A site that mixes charged and polar helices with a proline-containing loop poses two chemical problems at once. A binder must make up for the water it strips from arginines, lysines and amides, and it must also fit against small nonpolar side chains and exposed backbone. Here the site belongs to tRNA-(Guanine-N1)-methyltransferase from Yersiniaceae, and the binder is an antibody Fv.

The target sequence: MKIQHDAICAELRSWAAETKQEIVAAEVAQAYFDLGGGDIPFTPNVNEQATYNNKQRLFRWIDSDTEKAREKVSELVPAILRALPAERRARLENPNSVNYLAAQALRDFSLAMSAVLLGCSDMSQKLIKATEAIHALIPVTQQLIA

The starting design: VH: EVQLQQSGPELVQPGASVKISCKTSGYNFTNYSVHWVKQSHGKSLEWIGGIQPDNGKTSYKQSFKDKATLTVDKSSSTAYMELNSLTSEDSAVYYCATDEFVYWGQGTLVTVSA VL: DILLTQSPAILSVSPGERVSFSCRASQSVYNALHWFQQRINGSPRLLIEYAKELASGIPSRFSGSGSGTDFTLTINSVESEDIADYYCQQLFDSSMTFGSGTKLEIK

This is the structural model for those sequences.
């Protein structure tokens, strides 16, 4: 199962808003080392400076649009899933969840609006994609009400 | 592109103060600390202190605690370092740098003349 | 404060040679060690972050290795533009110590 990058980032940001960025980063870094570590440049959470550095790195990567940052987040997926509270992890592991589909729709809507504002030749195609993403939410929301 | 542009060289008398500016661009100023580093002629680099622009919280190396004062102006994305009670030992190049020292300013030469 | 000892103070090599710079910490800094290049009249330039990761825009002839207390910066094939001073820095604790530097000279 492939988890979307934007869904991972949205879940981490939501968790940080409920708690603190420092708490989220400390849990992700700890999970990373519990899984055996690797090439991600985290330092064990043994002092305040290490914890601060891990926080700055994690949130810099999730806020960045670069391929390097996306690769860092991708390598961290197992650690992120381990660190997330169970409810948040379950939302990510179900690719048809409301949160995943909503994040997709928001992304596609933003791309479509940018294309319309810039007059891009593909603006109709992007509008169609955004509409399809919104339509995919309807069955999932109706099931939650029932 | 991230840029840190420092103010120009200073020639000052002993006992005076100097205030160095570090104007930043190309990134979100409030999300990252600004650090200051001293380099005396022919010597290594020495960390002076850092400041978090969002809340103004500072940290200093103990030897600079009574020498340097770090401030920021969020509206202009500019960090400042003031050095007081200058002596010849304060003659050096001073750098500002971003979090984890990824980007550096061009340096500001401070010369304290006898 | 965590002390960083760089050795030797001066390295003199011929173009195309492989050269290694040593940085030793007085206590473990884990992987929290950066390497910088400073050319004459220039600002420090980040080469390697966290012991091993090549910084953006840095040529692949530069590499870093080590962890804990012993760290090495390597230039696989030295070029004339590599004439500079090289510094290590630990970011493990709030003292943020720099090493004394190693000067690279080209014969």
């Amino acid at each position: 199962m492939k988890i979307q990058h934007d869904a991972i980032c949205a879940e981490l940001r939501s968790w940080a808003a409920e708690t603190k960025q420092e708490i989220v980063a400390a849990e992700v870094a700890q999970a990373y080392f519990d899984l055996g570590g690797g090439d991600i440049p985290f330092t064990p959470n043994v002092n305040e400076q290490a914890t601060y550095n891990n926080k700055q790195r994690l949130f810099r990567w999730i806020d960045s649009d670069t391929e390097k940052a996306r690769e860092k987040v991708s390598e961290l997926v197992p650690a992120i899933l381990r660190a997330l509270p169970a409810e948040r992890r379950a939302r990510l592991e179900n690719p048809n969840s409301v949160n995943y589909l909503a994040a997709q729709a928001l992304r596609d809507f933003s791309l479509a609006m940018s294309a319309v504002l810039l007059g891009c030749s593909d603006m109709s195609q992007k509008l169609i994609k955004a509409t399809e993403a919104i339509h995919a939410l309807i069955p999932v929301t109706q099931q939650l009400i029932a | 592109e991230v840029q840190l542009q420092q103010s120009g060289p200073e020639l000052v008398q002993p006992g005076a103060s100097v205030k160095i500016s570090c104007k930043t661009s190309g990134y979100n100023f409030t999300n990252y600390s600004v650090h200051w580093v001293k380099q005396s002629h022919g010597k290594s680099l020495e960390w002076i202190g850092g400041i978090q622009p969002d809340n103004g919280k500072t940290s200093y190396k103990q030897s600079f605690k009574d020498k340097a004062t770090l401030t920021v102006d969020k509206s202009s994305s500019t960090a400042y370092m003031e050095l007081n009670s200058l002596t010849s030992e304060d003659s050096a190049v001073y750098y500002c740098a971003t979090d984890e020292f990824v980007y550096w300013g061009q340096g500001t030469l401070v010369t304290v003349s006898a | 404060d965590i002390l960083l000892t760089q050795s030797p103070a001066i390295l003199s090599v011929s173009p195309g040679e492989r050269v290694s710079f040593s940085c030793r910490a007085s206590q473990s800094v884990y992987n929290a060690l950066h390497w910088f290049q400073q050319r004459i009249n220039g600002s420090p330039r980040l080469l390697i972050e966290y012991a091993k990761e090549l910084a953006s825009g840095i040529p692949s002839r530069f590499s870093g290795s080590g962890s804990g207390t012993d760290f090495t910066l390597t230039i696989n094939s030295v070029e004339s533009e590599d004439i500079a001073d090289y510094y290590c820095q630990q970011l493990f604790d709030s003292s943020m110590t720099f090493g004394s530097g190693t000067k690279l000279e080209i014969k």

Every structure and every verdict on binding comes from prediction, not measurement. Binder residues carry H: or L: for the heavy or light chain and are numbered sequentially along each; target residues have no prefix. Each round is compared with the reference, the best design so far.

Round 1 makes the mutation L:Y50Q in CDR-L2, where the tyrosine lies against P41 and R57 and hydrogen-bonds to N53. The variant is predicted to bind worse. Glutamine still touches P41 and R57 and forms hydrogen bonds to T43, R57 and the P41 backbone, but the N53 bond goes, as do heavy-chain bonds to Y52 and Q56. New polar contacts apparently do not make up for a broad ring.

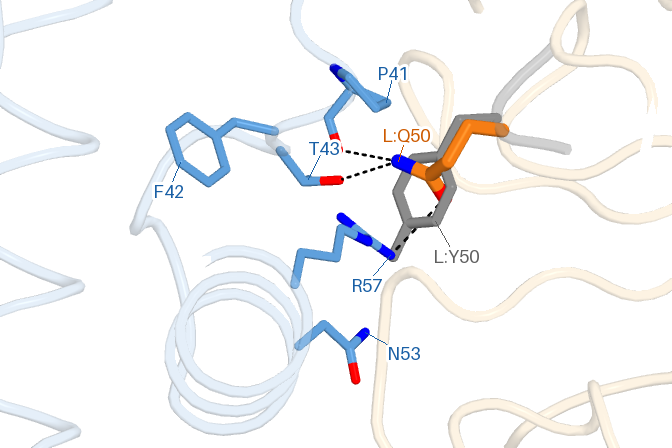
L:Y50Q among P41, F42, T43, N53 and R57, with the old side chain gray, the new one orange and target residues blue. Each close-up shows one of several predicted models, with close polar atoms joined by dashes; the text counts only contacts that most of the models share.

Round 2, H:Y32H/L:Y50F, changes the same tyrosine along with one in CDR-H1 that grazes Q56 and R60. It ranks about level, and the reference stays. Histidine hydrogen-bonds to Q56, while phenylalanine rests against P41, N53 and R57. Read beside round 1, this suggests that the ring at L:50 matters more than its hydroxyl, though the histidine could mask a cost.

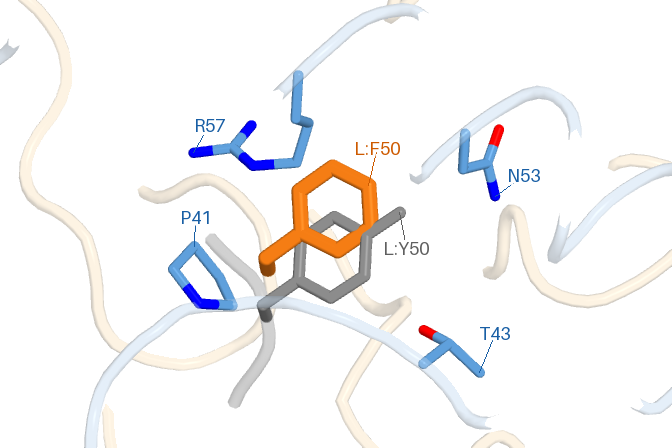
L:Y50F with P41, T43, N53 and R57.

In round 3, L:E49K/L:E53K reverses the charges of a framework glutamate paired with R57 and a CDR-L2 glutamate paired with K72. This is predicted to impair binding severely. The variant cannot be placed reliably, so there are no new contacts to read. Repulsion between the lysines and the basic target residues is a likely cause.

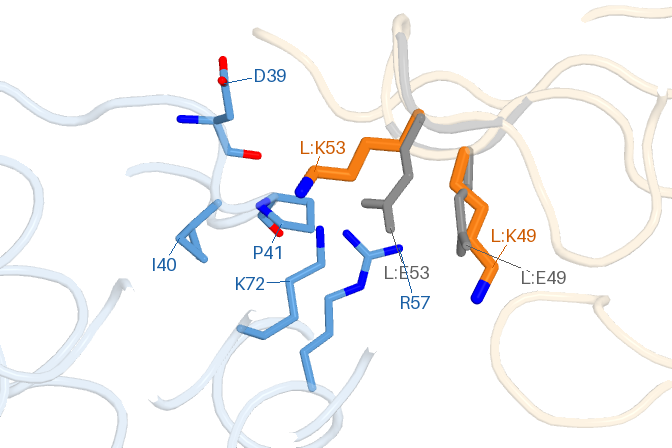
L:E49K/L:E53K laid onto the reference pose, near D39, P41, R57 and K72.

Round 4 tries H:E100Q/L:L54Q. The CDR-H3 glutamate forms salt bridges with R57 and R60, and the CDR-L2 leucine just reaches K68. Predicted binding is essentially unchanged, and neither mutation is kept. H:Q100 hydrogen-bonds to N53, L:Q54 remains peripheral, and L:E49 picks up R60, which may compensate for the lost bridges.

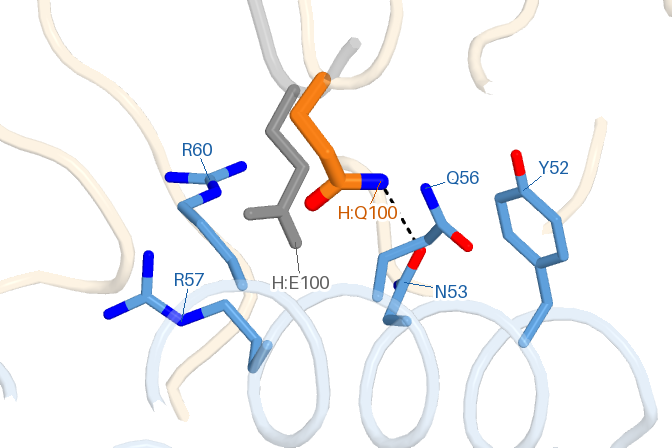
H:E100Q beside N53, Q56, R57 and R60.

Round 5, L:Y30L/L:M96N, replaces a CDR-L1 tyrosine that covers T43 and P44 and a CDR-L3 methionine in faint contact with Q49. The variant ranks far lower, and its position on the target is uncertain. Leucine may cover the loop less well than a flat ring, but the methionine change could also be responsible.

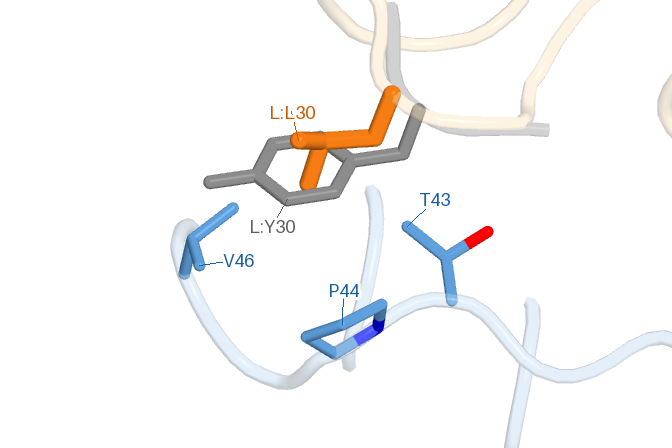
L:Y30L with T43, P44 and V46.

Round 6 introduces H:S33K in CDR-H1, where serine hydrogen-bonds to Y52. It is predicted to improve binding and becomes the reference. Lysine lies against Y52, while the backbone hydrogen bond between H:N31 and Q56 is lost. Lysine's long chain of methylenes plausibly offers the aromatic ring more surface than serine can.

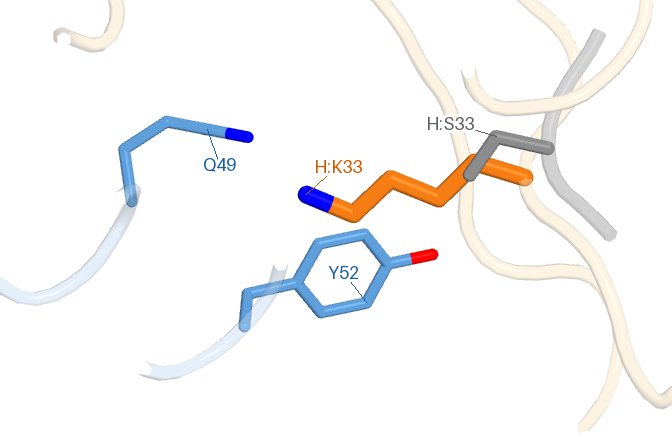
H:S33K next to Q49 and Y52.

In round 7, L:S94K lengthens a CDR-L3 serine that only brushes Q49. The ranking hardly moves, so serine stays. Lysine does form a salt bridge with E48, but an ion pair at the rim may gain little over hydration.

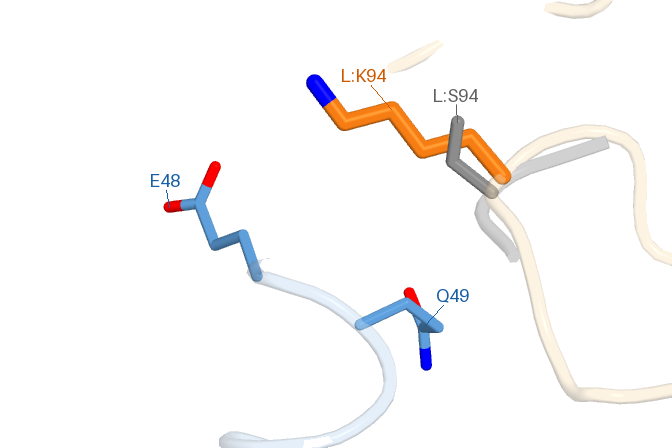
L:S94K near E48 and Q49.

Round 8, L:Y30I/L:N31F, alters the tyrosine over T43 and P44 and the neighbouring asparagine, which hydrogen-bonds to T43. The variant is predicted to bind far more weakly. Isoleucine retains only P44, and phenylalanine scarcely reaches G38 and F42. Both positions let go of T43, which probably matters, although their shares cannot be separated.

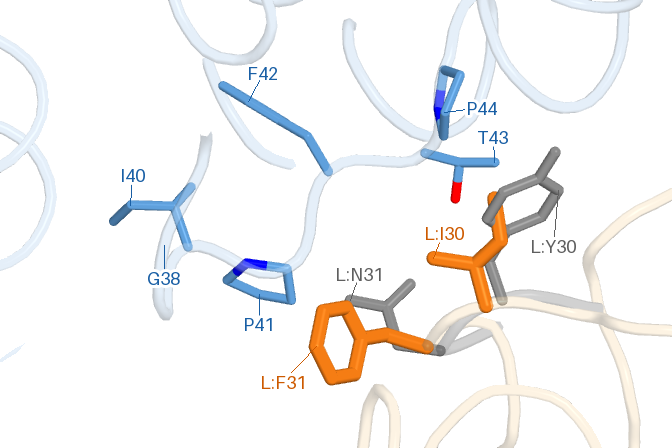
L:Y30I/L:N31F along G38, F42, T43 and P44.

Round 9 combines H:K33D/H:D99L. Both original residues lie against Y52, and the CDR-H3 aspartate also hydrogen-bonds to Y52 and Q56. The pair ranks about the same as the reference and is set aside. H:D33 now touches and hydrogen-bonds to Y52, H:Q52 gains contact with that ring, and H:L99 makes a backbone hydrogen bond with R60. The two mutations may each be neutral, or their effects may cancel.

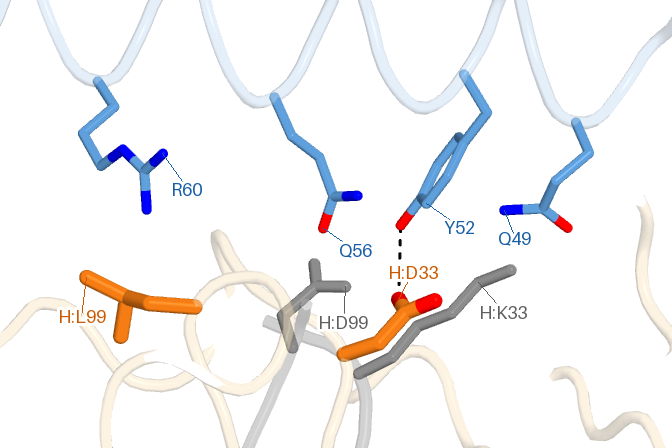
H:K33D/H:D99L with Q49, Y52, Q56 and R60.

Round 10, L:N31Y/L:E49I, replaces the asparagine bonded to T43 and the glutamate that now bridges R57 and R60. It is predicted to destabilize the complex. Tyrosine settles against P41, isoleucine hardly meets R57, and L:E53 gains a salt bridge to that arginine. The new packing seems a poor trade for the polar partners, though either mutation could carry the loss.

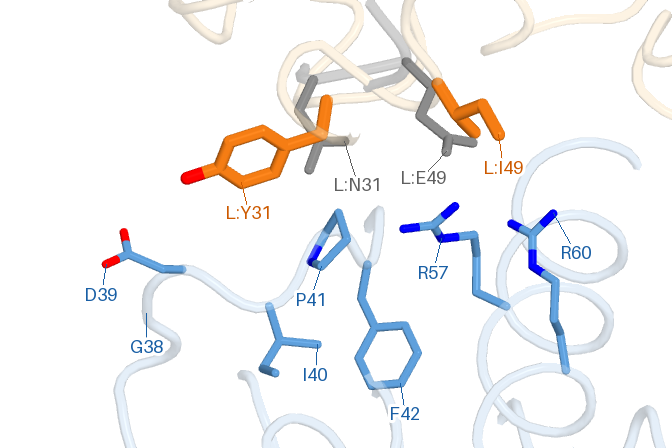
L:N31Y/L:E49I among P41, F42, R57 and R60.

In round 11, H:Y32D/H:V102E changes a tyrosine that skims Q56 and a CDR-H3 valine with no lasting target contact. The variant is predicted to bind more tightly, and both mutations carry forward. H:D32 hydrogen-bonds to Q56, and backbone hydrogen bonds appear between H:N31 and Q56 and between H:K33 and Y52. H:E102 has no steady partner here. Closer seating of CDR-H1 and added negative charge near the arginines could both contribute.

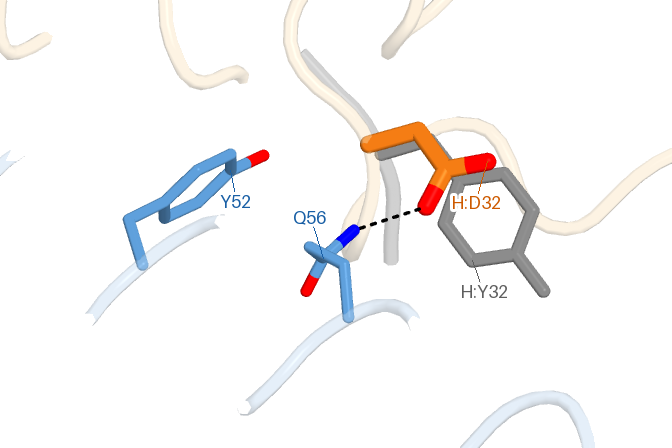
H:Y32D beside Y52 and Q56.

Round 12 makes L:E53Y, where glutamate touches P41 and pairs with K72. It ranks lower. Tyrosine lies against D39 and P41, but the salt bridge disappears, along with the backbone bond between H:K33 and Y52. In keeping with round 3, negative charge appears more useful here than bulk.

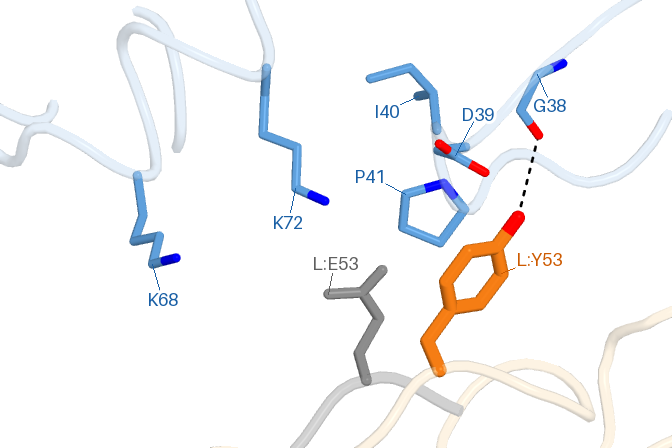
L:E53Y with D39, P41, K68 and K72.

Round 13 takes H:D99L alone, removing the aspartate bonded to Y52 and Q56. This is predicted to stabilize the complex and gives the next reference. H:L99 makes its backbone hydrogen bond with R60, H:D32 takes over the bond to Y52, and both H:D32 and H:E100 press against Q56. With an aspartate at H:32, one at H:99 may be redundant and costly to desolvate. Round 9 lacks H:D32 and also removes H:K33, which could explain its different result.

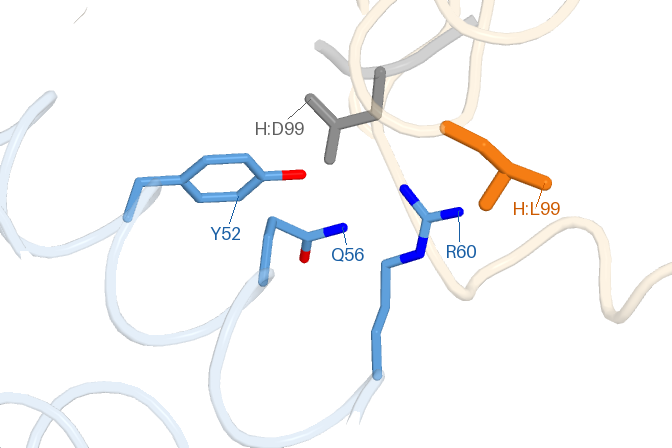
H:D99L near Y52, Q56 and R60.

Round 14, H:D32Y, restores tyrosine in place of the aspartate that hydrogen-bonds to Y52 and Q56. The variant is predicted to bind worse. The ring leans on Q56 and R60 without replacing those bonds, and R60 loses its hydrogen bond with H:L99 and its salt bridge with H:E100. This single reversal supports a role for H:D32 itself, probably as a compact hydrogen-bond acceptor.

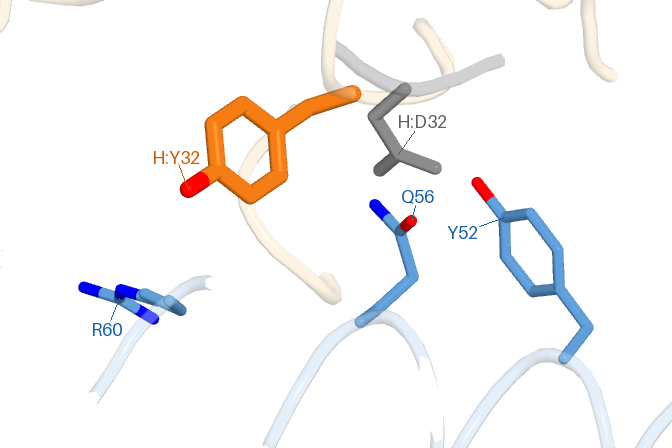
H:D32Y with Y52, Q56 and R60.

In round 15, H:E100Q/L:S94K changes the glutamate that touches Q56 and bridges R57 and R60, plus the serine near Q49. Predicted binding holds steady, and the reference stands. Glutamine keeps the Q56 contact, lysine merely grazes Q49, and L:Y50 gains contact with N53. As in round 4, the charge at H:100 looks dispensable, perhaps because other acids lie nearby.

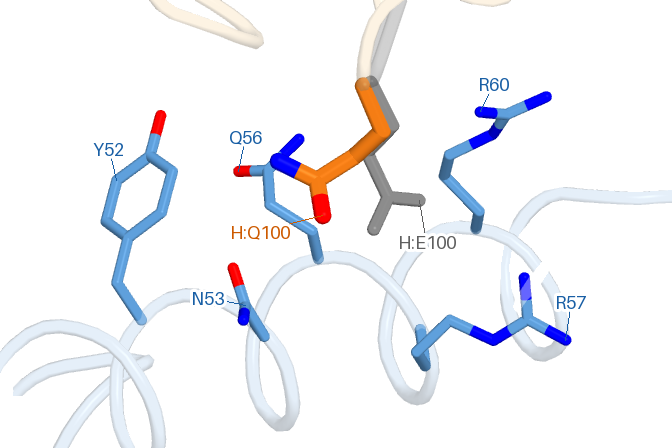
H:E100Q among Y52, N53, Q56, R57 and R60.

Round 16 applies L:S94K by itself to that serine at the edge of Q49. It ranks about even and is not retained. The salt bridge with E48 returns, again suggesting that this pair adds little.

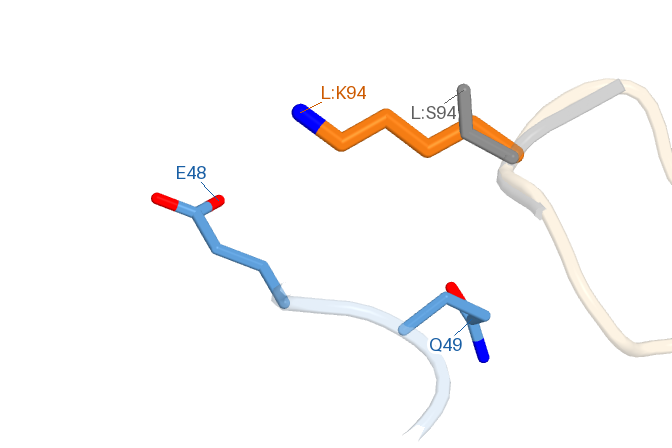
L:S94K beside E48 and Q49.

Round 17 makes H:N31L in CDR-H1, where the asparagine has a backbone hydrogen bond with Q56. Predicted binding is much the same, so the reference remains. Leucine preserves that bond, as expected of a contact that needs no particular side chain. Elsewhere a backbone bond between L:L54 and K68 is lost at no evident cost.

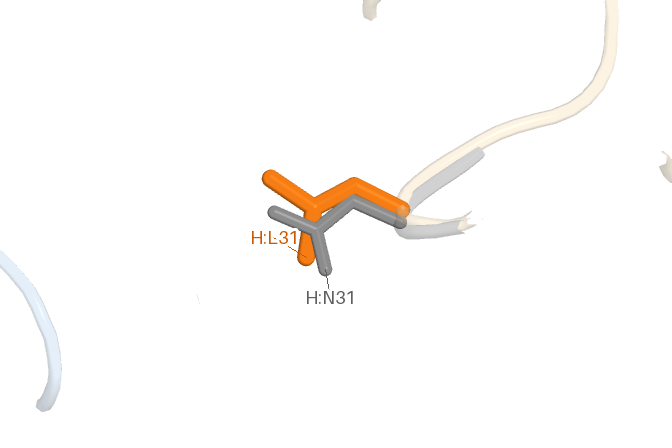
H:N31L, with no target residue close enough to be drawn.

The best design is the one from round 13. It carries H:Y32D/H:S33K/H:D99L/H:V102E with the original light chain, ranks far higher than the start, and has a confidently predicted interface.

Its sequence: VH: EVQLQQSGPELVQPGASVKISCKTSGYNFTNDKVHWVKQSHGKSLEWIGGIQPDNGKTSYKQSFKDKATLTVDKSSSTAYMELNSLTSEDSAVYYCATLEFEYWGQGTLVTVSA VL: DILLTQSPAILSVSPGERVSFSCRASQSVYNALHWFQQRINGSPRLLIEYAKELASGIPSRFSGSGSGTDFTLTINSVESEDIADYYCQQLFDSSMTFGSGTKLEIK

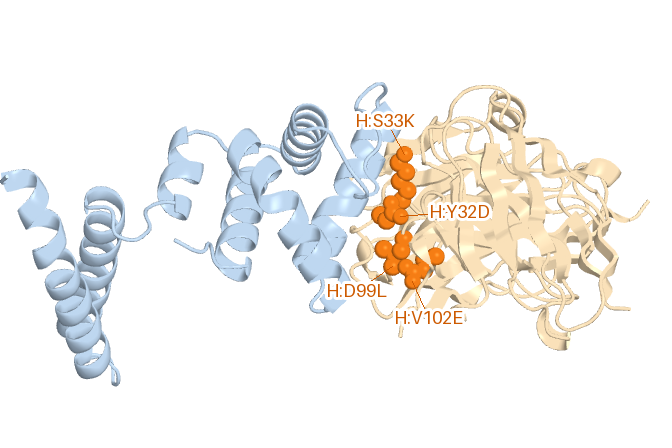
The whole final complex, with the target pale blue, the binder pale orange and side chains that differ from the start as orange spheres.

Along the target's loop, the predictions favor aromatic cover with a well-placed amide: L:Y30 over T43 and P44, a ring at L:50 against P41 and R57, and L:N31 bonded to T43 and the F42 backbone. The evidence for L:30 and L:31 comes only from paired mutations. L:F92 also covers T43, V46 and N47, but is untested.

Opposite the basic residues, they favor acids, with L:E49 facing R57 and L:E53 facing K72. H:E102 reaches R60 in the final model, though its own contribution is unknown, and H:100 appears to tolerate glutamine. Around Y52 and Q56, they favor a small acceptor at H:32, lysine's long side chain at H:33 and, in that setting, leucine at H:99.

Lysine at L:94 and leucine at H:31 offer little. The changes the predictions argue against are removing the light-chain rings, putting a bulky aromatic at L:31, and replacing the light-chain glutamates with basic or hydrophobic side chains.